# Design review: a minibinder for a response regulatory domain-containing protein

The target was a response regulatory domain-containing protein from Alphaproteobacteria.

Target sequence: MTCKILVVEDEIFVATEIEYVIEEMGFESVGIASDQKSALALASDADVALVDLNLTDGPSGMAIGRILAQTHGVTVLFMTANPSQLGEGIPGTVGVLPKPVTDSELRAAVAYAVARREAAEAVPPKRMRLFEWTTPLGA

Starting binder sequence: GPTIKELRQMIKDIKKERKKVIYLFVPYKDELAPHPKVAGEHADSFEKVKAAAIEEGLPPVSEEKLFNLFLLVKYTRDLNVLGAELRRKEKQ

A model of the two together, with the target as the first chain:
């Protein structure tokens, strides 16, 4: 029942702050990954992933997000300072929230990702760009 | 290997210790926040973290602060491993 969320972020203070918010909202953190190897090691345990594009092993976040969504059925939201790197988006992923992200934006983004998995209604943050294949929830 | 009960206790203890380390950094997190990637890449050895910080030209920080950053990253990796093992055991 509790949604399990993976944080893919190589800046440890940012990652632990995100993890704190996730747990405060009542969700489970499956862990913090800073590169592709560690992210994929946790993939089968995650329902949702919050993925940064630039990580310790380079700009691997796009590949990580694709694999998590397409192979593991994970609901993927990108959070990055470089949203233009996603172009039209990665097929199977939900969208992108440009950094810096406020506390209220993070909470709204997490709630939206969980709602997509639970077929519930939620409003994404205004600055989140939903990719074209993403079906709107609640109008 | 550890039991489900032992894994839960280990995770609880490590989360508690990590939280203590995080609180030590609150007054100084901006000093380190742009550069914690070095600690993440070398979290298996404090000596490697020290060497990498010098090689990358990071602003000098006390050895104590750098060690606490190393611990933060190490605890986070340990939690990933232990959490995955716990979830595996719970799935029967």
């Amino acid at each position: 029942m509790t949604c399990k969320i993976l944080v893919v972020e190589d800046e440890i203070f940012v990652a632990t702050e995100i993890e704190y918010v996730i747990e405060e909202m009542g969700f489970e953190s499956v862990g913090i990954a800073s590169d592709q190897k560690s992210a994929l090691a946790l993939a089968s345990d995650a329902d949702v992933a919050l993925v940064d594009l630039n990580l310790t092993d380079g700009p691997s976040g796009m590949a990580i997000g694709r694999i998590l969504a397409q192979t593991h059925g994970v609901t993927v939201l990108f959070m990055t300072a470089n949203p233009s790197q996603l172009g039209e988006g990665i097929p199977g992923t939900v969208g992108v929230l440009p950094k810096p992200v406020t506390d209220s934006e993070l909470r709204a983004a997490v709630a939206y990702a969980v709602a997509r998995r639970e077929a519930a209604e939620a409003v994404p943050p205004k600055r989140m760009r939903l990719f074209e294949w993403t079906t709107p929830l609640g109008a | 290997g550890p039991t489900i009960k032992e894994l839960r206790q280990m995770i609880k203890d490590i989360k508690k210790e990590r939280k203590k380390v995080i609180y030590l950094f609150v007054p100084y997190k901006d000093e380190l926040a742009p550069h914690p990637k070095v600690a993440g890449e070398h979290a298996d050895s404090f000596e490697k973290v020290k060497a990498a910080a010098i090689e990358e030209g990071l602003p000098p920080v006390s050895e104590e602060k750098l060690f606490n950053l190393f611990l933060l990253v190490k605890y986070t990796r340990d939690l990933n491993v232990l959490g995955a093992e716990l979830r595996r055991k719970e799935k029967q």

Every structure and binding effect described here was predicted by computation, not measured.

## Helix 4 near the target's Ile12 and Ile32

The first mutant changed the binder's Asn80 to Ile. In the starting design, which served as the baseline, this helix 4 asparagine hydrogen-bonded to the backbone of target Ile32 and rested against Gly31 and Leu42. The variant's predicted engagement with the target faded sharply. Ile80 only grazed Ile32, and the binder shifted, bringing helix 1 against target Tyr20 while giving up its Lys15 salt bridge and some helix 4 packing. Isoleucine's side chain cannot hydrogen-bond, which suggested that the lost bond had helped hold the binder in register.

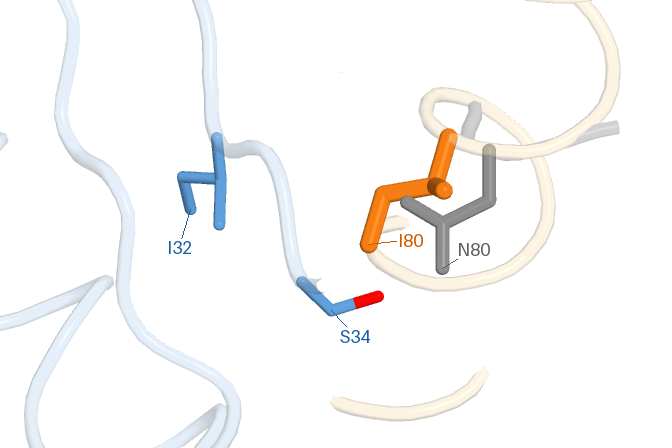
Asn80 to Ile near target Ile32 and Ser34, with the old binder laid onto the new pose, the old side chain in gray, the new one in orange and target residues in blue. The close-ups each come from a single predicted structure, whose polar contacts are dashed; the text counts only contacts that most of the models share.

Leu72 to Gln, also on binder helix 4, replaced a side chain that lay against target Ile12 and Phe13. Honestly, this mutant looked like a step backward in the prediction. Gln72 still reached Ile12 but not Phe13, and binder Asn80 lost touch with target Leu42. A polar amide was probably a poorer cover than leucine for this hydrophobic patch.

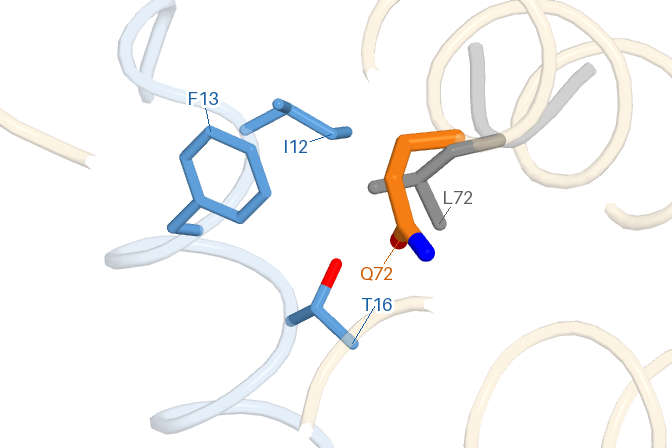
Leu72 to Gln beside target Ile12, Phe13 and Thr16.

Asn80 to Asp returned to the binder residue bonded to the backbone of target Ile32. The computed binding call was a large loss. The binder again slid toward target Tyr20, leaving Asp80 with only a glancing contact to target Ser38. Aspartate has nearly the shape of asparagine but is charged and lacks its hydrogen-bond donor, so shape alone seemed insufficient here.

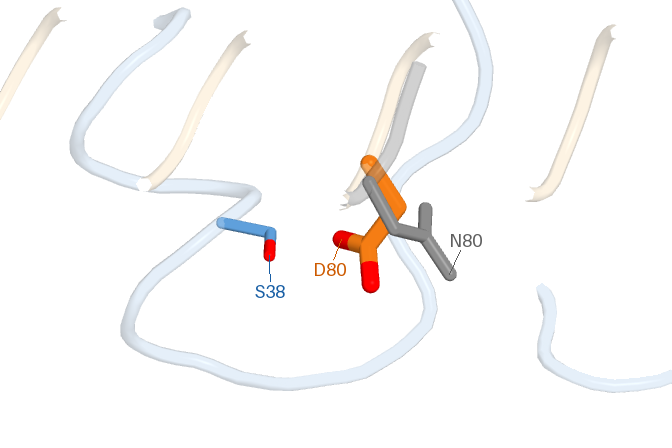
Asn80 to Asp near target Ser38, with the old binder laid onto the new pose.

## The charged contacts of helices 1 and 4

On binder helix 1, Arg18 to His altered a residue that formed a salt bridge with target Glu19. Modelled engagement fell steeply. The binder could not be placed reliably, so there were no new contacts to inspect. Histidine is shorter than arginine and mostly neutral, and it probably could not maintain the bridge.

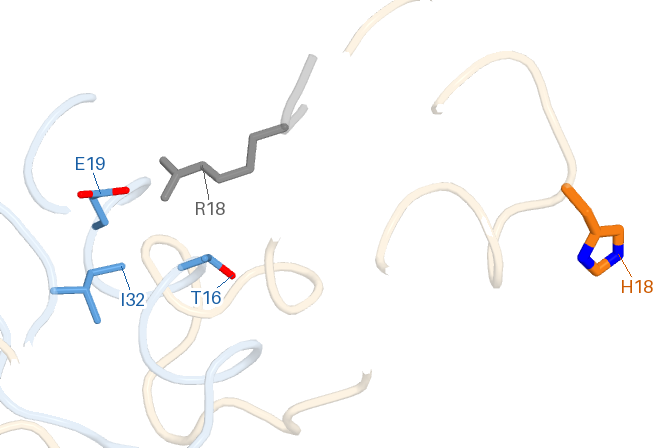
Arg18 to His, laid onto the earlier design's pose, with target Thr16, Glu19 and Ile32.

Lys15 to Tyr, a turn earlier on the same helix, replaced the salt-bridge partner of target Glu23. This mutant looked like a long step backward for predicted binding. It too gave no dependable model of the complex. The likely cause was the loss of a positive charge facing an acidic stretch of the target, although the ring's bulk may have contributed.

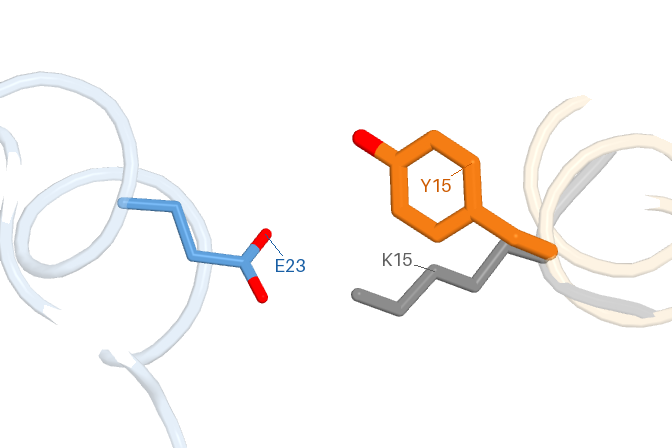
Lys15 to Tyr, laid onto the earlier design's pose, with target Glu23.

Arg18 to Ala cut the binder's partner for target Glu19 down to a methyl group. The binding call was a large predicted loss, and the binder's position was again uncertain. Because alanine is too small to crowd anything, the missing arginine explained this result and the histidine one better than a clash did.

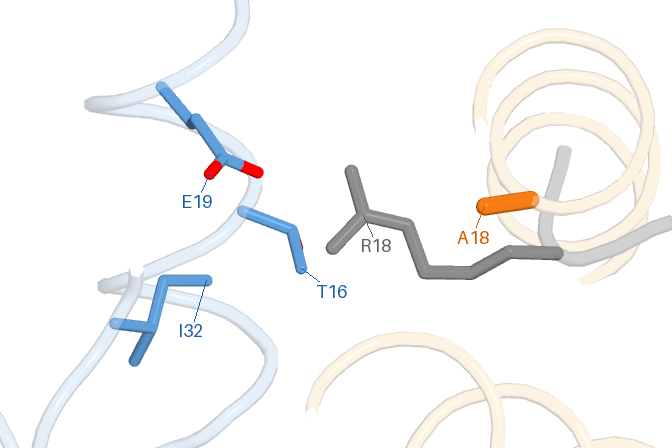
Arg18 to Ala with target Thr16, Glu19 and Ile32.

Arg87 to Val lay toward the end of binder helix 4, where the arginine formed a salt bridge with target Asp45, hydrogen-bonded to the backbone of Val30 and leaned on both. Engagement was predicted to weaken greatly. The binder moved, Val87 merely brushed target Ala41 and Ser44, and the bridge from binder Lys15 to target Glu23 disappeared. Valine offers none of arginine's reach, charge or side-chain hydrogen bonding, so it probably left this end of the helix untethered.

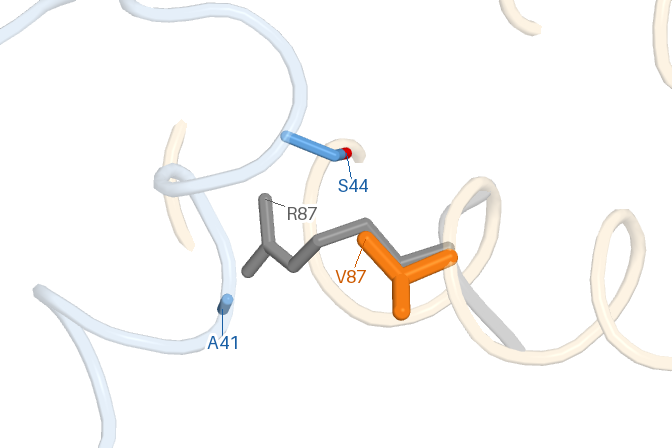
Arg87 to Val near target Ala41 and Ser44, with the old binder laid onto the new pose.

## Helices 2 and 4 near the target's Thr56, Ile12 and Ile32

Lys37 to Ala shortened a side chain on binder helix 2 that rested on target Thr56. In the prediction, this mutant looked like a wash, and the baseline stayed. Ala37 had no lasting contact with the target, while binder Arg18 and Pro34 picked up contacts with target Thr16 and Glu11, respectively. Either the lysine contributed little or those additions made up for it.

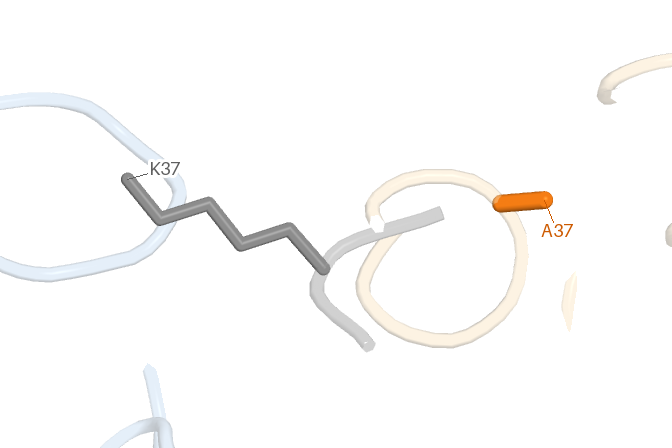
Lys37 to Ala, with the old binder laid onto the new pose and no target residue close enough to draw.

Lys37 to Tyr put an aromatic ring at the same binder position beside target Thr56. The computed binding call was essentially no change. Tyr37 kept the Thr56 contact, and binder Arg87 gained one with target Lys4. With lysine, alanine and tyrosine faring alike, this position appeared to bear little of the load.

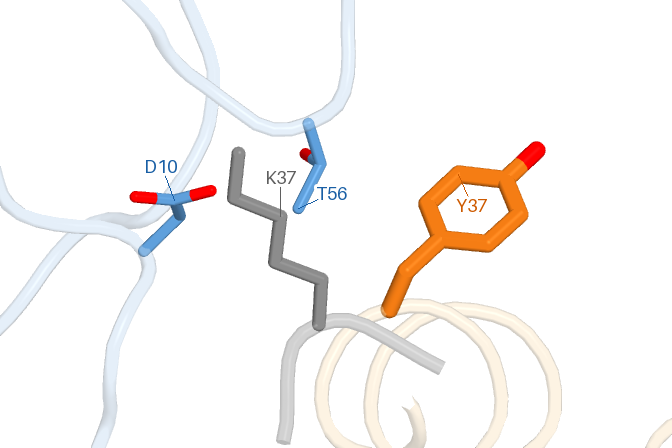
Lys37 to Tyr with target Asp10 and Thr56.

Leu69 to Trp enlarged a residue on binder helix 4 that only skimmed target Ile12. Expected engagement remained steady, and the substitution was not kept. Trp69 settled against Ile12, and binder Arg18 reached target Thr16. The contacts did not explain why this closer fit brought no benefit.

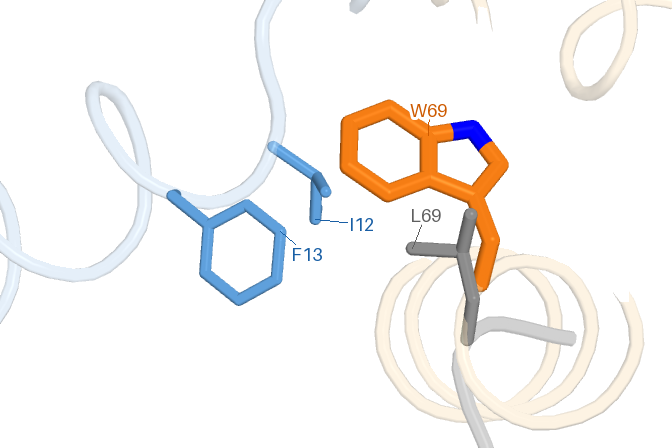
Leu69 to Trp with target Ile12 and Phe13.

Asn80 to Leu placed a similarly sized hydrocarbon where the binder had touched target Gly31 and Leu42 and bonded to the Ile32 backbone. Honestly, the modelled mutant looked like a major setback. No trustworthy placement emerged. Isoleucine, aspartate and leucine had all fared badly here, and their shared lack of a side-chain hydrogen-bond donor was the simplest explanation.

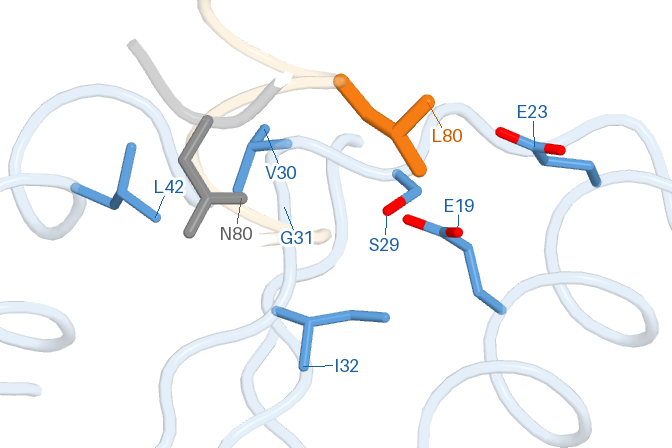
Asn80 to Leu, laid onto the earlier design's pose, with target residues including Val30, Gly31, Ile32 and Leu42.

## Helix 1 and the binder's loops

Ile22 to Phe changed a residue on binder helix 1 that sat against target Thr16. The variant's predicted engagement intensified, and it became the baseline. Phe22 retained Thr16 and also spread across target Phe13, Glu17 and Tyr20. The larger, flat ring probably covered a part of the target helix, flanked by aromatic residues, that isoleucine could not span.

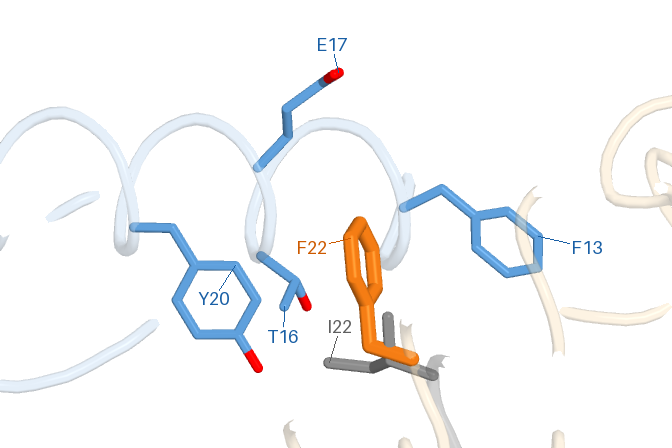
Ile22 to Phe with target Phe13, Thr16, Glu17 and Tyr20.

With Phe22 carried forward, Gly1 to Met added a side chain at the binder's N-terminus, which had no stable contact with the target. For predicted binding, the mutant looked like a draw. Met1 found no lasting partner either, presumably because it was too far from the interface, and glycine was retained.

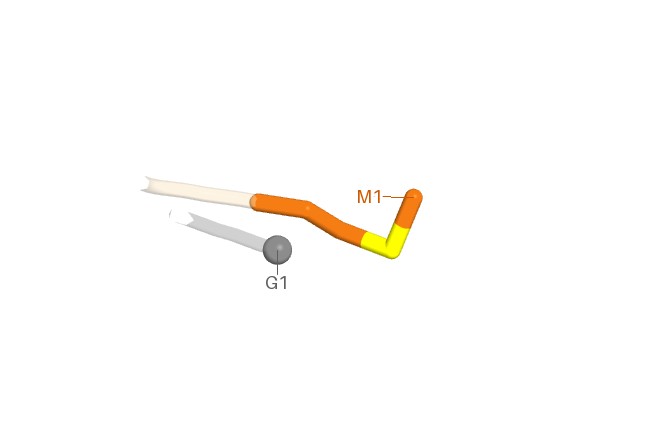
Gly1 to Met, with no target residue close enough to draw.

Arg18 to Ile put a branched hydrophobic residue in place of the binder's salt bridge to target Glu19. The computed binding call was a heavy loss. As with histidine and alanine, the model could not settle on a bound arrangement. The long, positive side chain appeared necessary even with Phe22 a turn away.

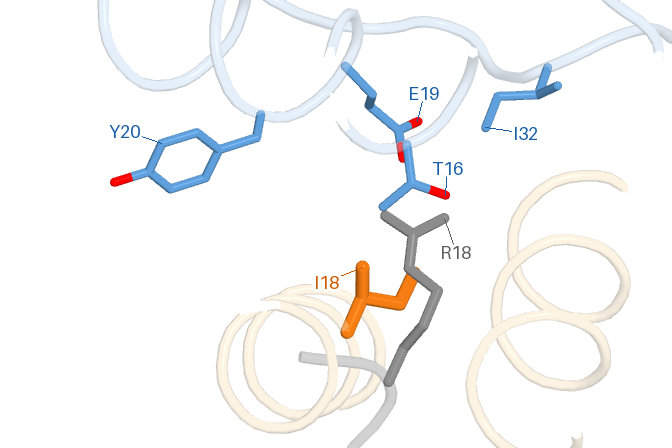
Arg18 to Ile with target Thr16, Glu19, Tyr20 and Ile32.

Ser45 to Asp introduced a negative charge at a binder loop position with no persistent target contact. Modelled engagement held level, and serine stayed. The new aspartate also remained clear of the target, probably too distant for its acidic surface to matter.

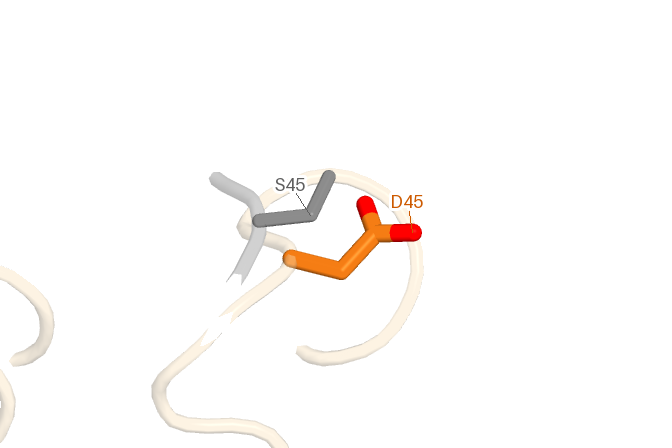
Binder Ser45 to Asp, with no target residue close enough to draw.

Phe22 to Gln exchanged the binder ring lying across target Phe13, Thr16, Glu17 and Tyr20 for a polar amide. This mutant looked like a step back in predicted binding, so Phe22 remained. Gln22 touched and hydrogen-bonded to Thr16 but lost the ring's other partners, while binder Arg18 also gained contact with Thr16. Together with the isoleucine result, this suggested that broad coverage was worth more here than a hydrogen bond.

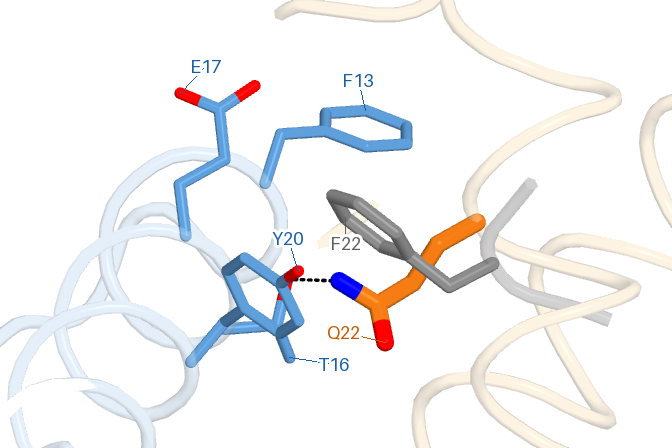
Phe22 to Gln with target Phe13, Thr16, Glu17 and Tyr20.

Phe25 to Leu, further along binder helix 1, replaced a ring that leaned on target Phe13. The binding call was a predicted gain, and Leu25 joined Phe22 in the baseline. Leucine touched the same target residue, so the contacts did not explain the difference. A smaller side chain may simply have fitted more easily around Phe13, which Phe22 now also reached.

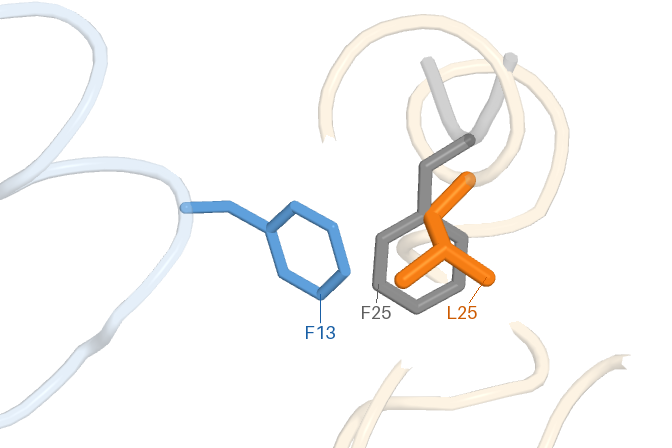
Phe25 to Leu with target Phe13.

## Helix 2 near the target's Asp10 to Phe13

Lys29 to Arg kept the positive charge on a binder helix 2 residue that, in this baseline, lay against target Phe13. Predicted engagement stayed about the same, and lysine was kept. Arg29 preserved that contact and formed salt bridges with target Glu11 and Glu17. Their benefit may have been offset by the cost of drawing charges out of water and ordering a flexible side chain.

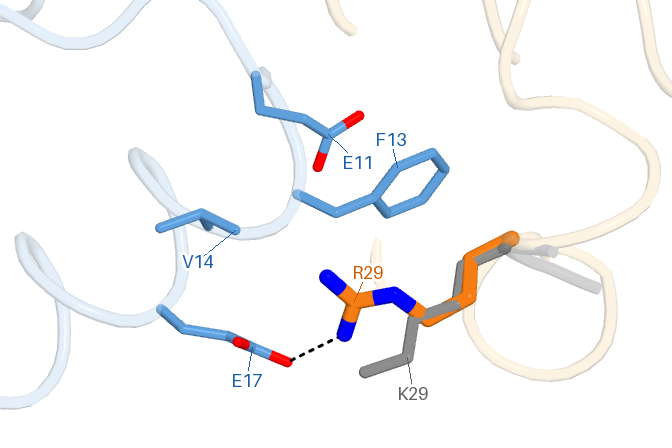
Lys29 to Arg with target Glu11, Phe13, Val14 and Glu17.

Gly40 to Trp placed a large ring system on binder helix 2, where glycine had made no sustained contact with the target. Honestly, this mutant looked like an improvement in the prediction, and it became the baseline. Trp40 hydrogen-bonded to the backbone of target Asp10 and nestled against Asp10, Ile12, Ile32, Ser34 and Thr56, although binder Lys19 lost its contact with target Tyr20. The indole probably filled unused space, offering both a hydrophobic face and a hydrogen-bond donor to a site of mixed polarity.

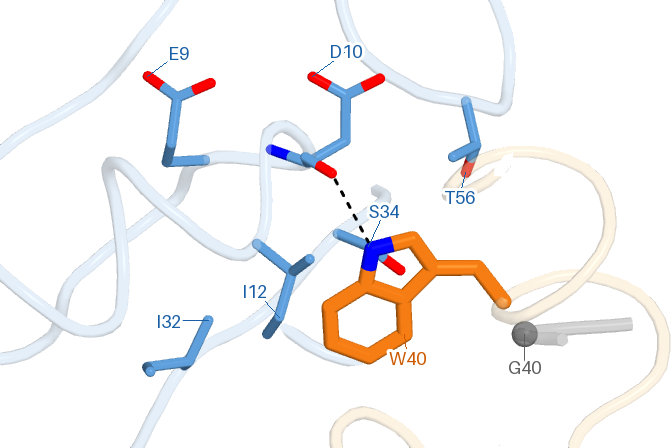
Gly40 to Trp with target Glu9, Asp10, Ile12, Ile32, Ser34 and Thr56.

## The interface as a whole

The best design overall combined Ile22 to Phe, Phe25 to Leu and Gly40 to Trp. It was predicted to bind far better than the starting design, and its interface was modelled with confidence.

Final binder sequence: GPTIKELRQMIKDIKKERKKVFYLLVPYKDELAPHPKVAWEHADSFEKVKAAAIEEGLPPVSEEKLFNLFLLVKYTRDLNVLGAELRRKEKQ

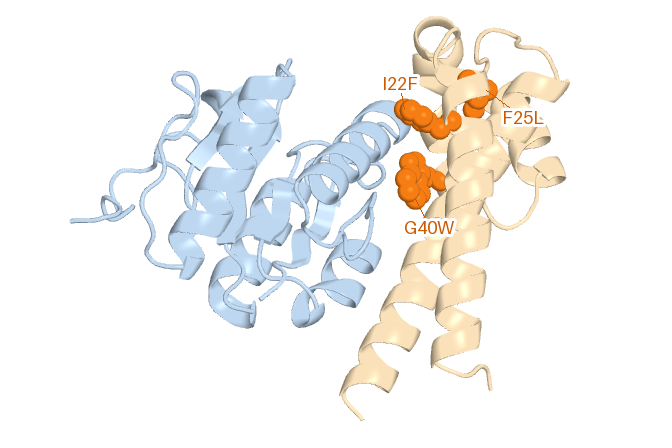
The whole final complex, with the target in pale blue, the binder in pale orange and the side chains that differ from the start as orange spheres.

The predictions favored long, positive binder side chains opposite the target's acidic residues: Lys15 facing Glu23, Arg18 facing Glu19, and Arg87 facing Asp45. In the final model, Arg87 also bridged to target Glu28, and binder Lys91 joined it at Asp45. Hydrogen bonds to the target's backbone appeared important too, from the Asn80 amide to Ile32 and from Arg87 to Val30. Every substitution tried at binder positions 15, 18, 80 and 87 brought a large predicted loss, although positions 15 and 87 were each tested only once.

Alongside these polar anchors, the predictions favored hydrophobic side chains sized to their sites. These were an aromatic ring at binder position 22 reaching from target Phe13 to Tyr20, leucine over phenylalanine at 25 beside target Phe13, leucine at 72 against target Ile12, and tryptophan at 40 among target Asp10, Ile12 and Ile32.

They argued against removing the anchoring charges, replacing Asn80 with an acidic or hydrophobic residue, or putting a polar residue such as glutamine at binder position 22 or 72. They were indifferent to the substitutions tried at binder positions 1, 29, 37, 45 and 69, even where those added packing or salt bridges, so a new contact alone was not enough reason to expect tighter binding.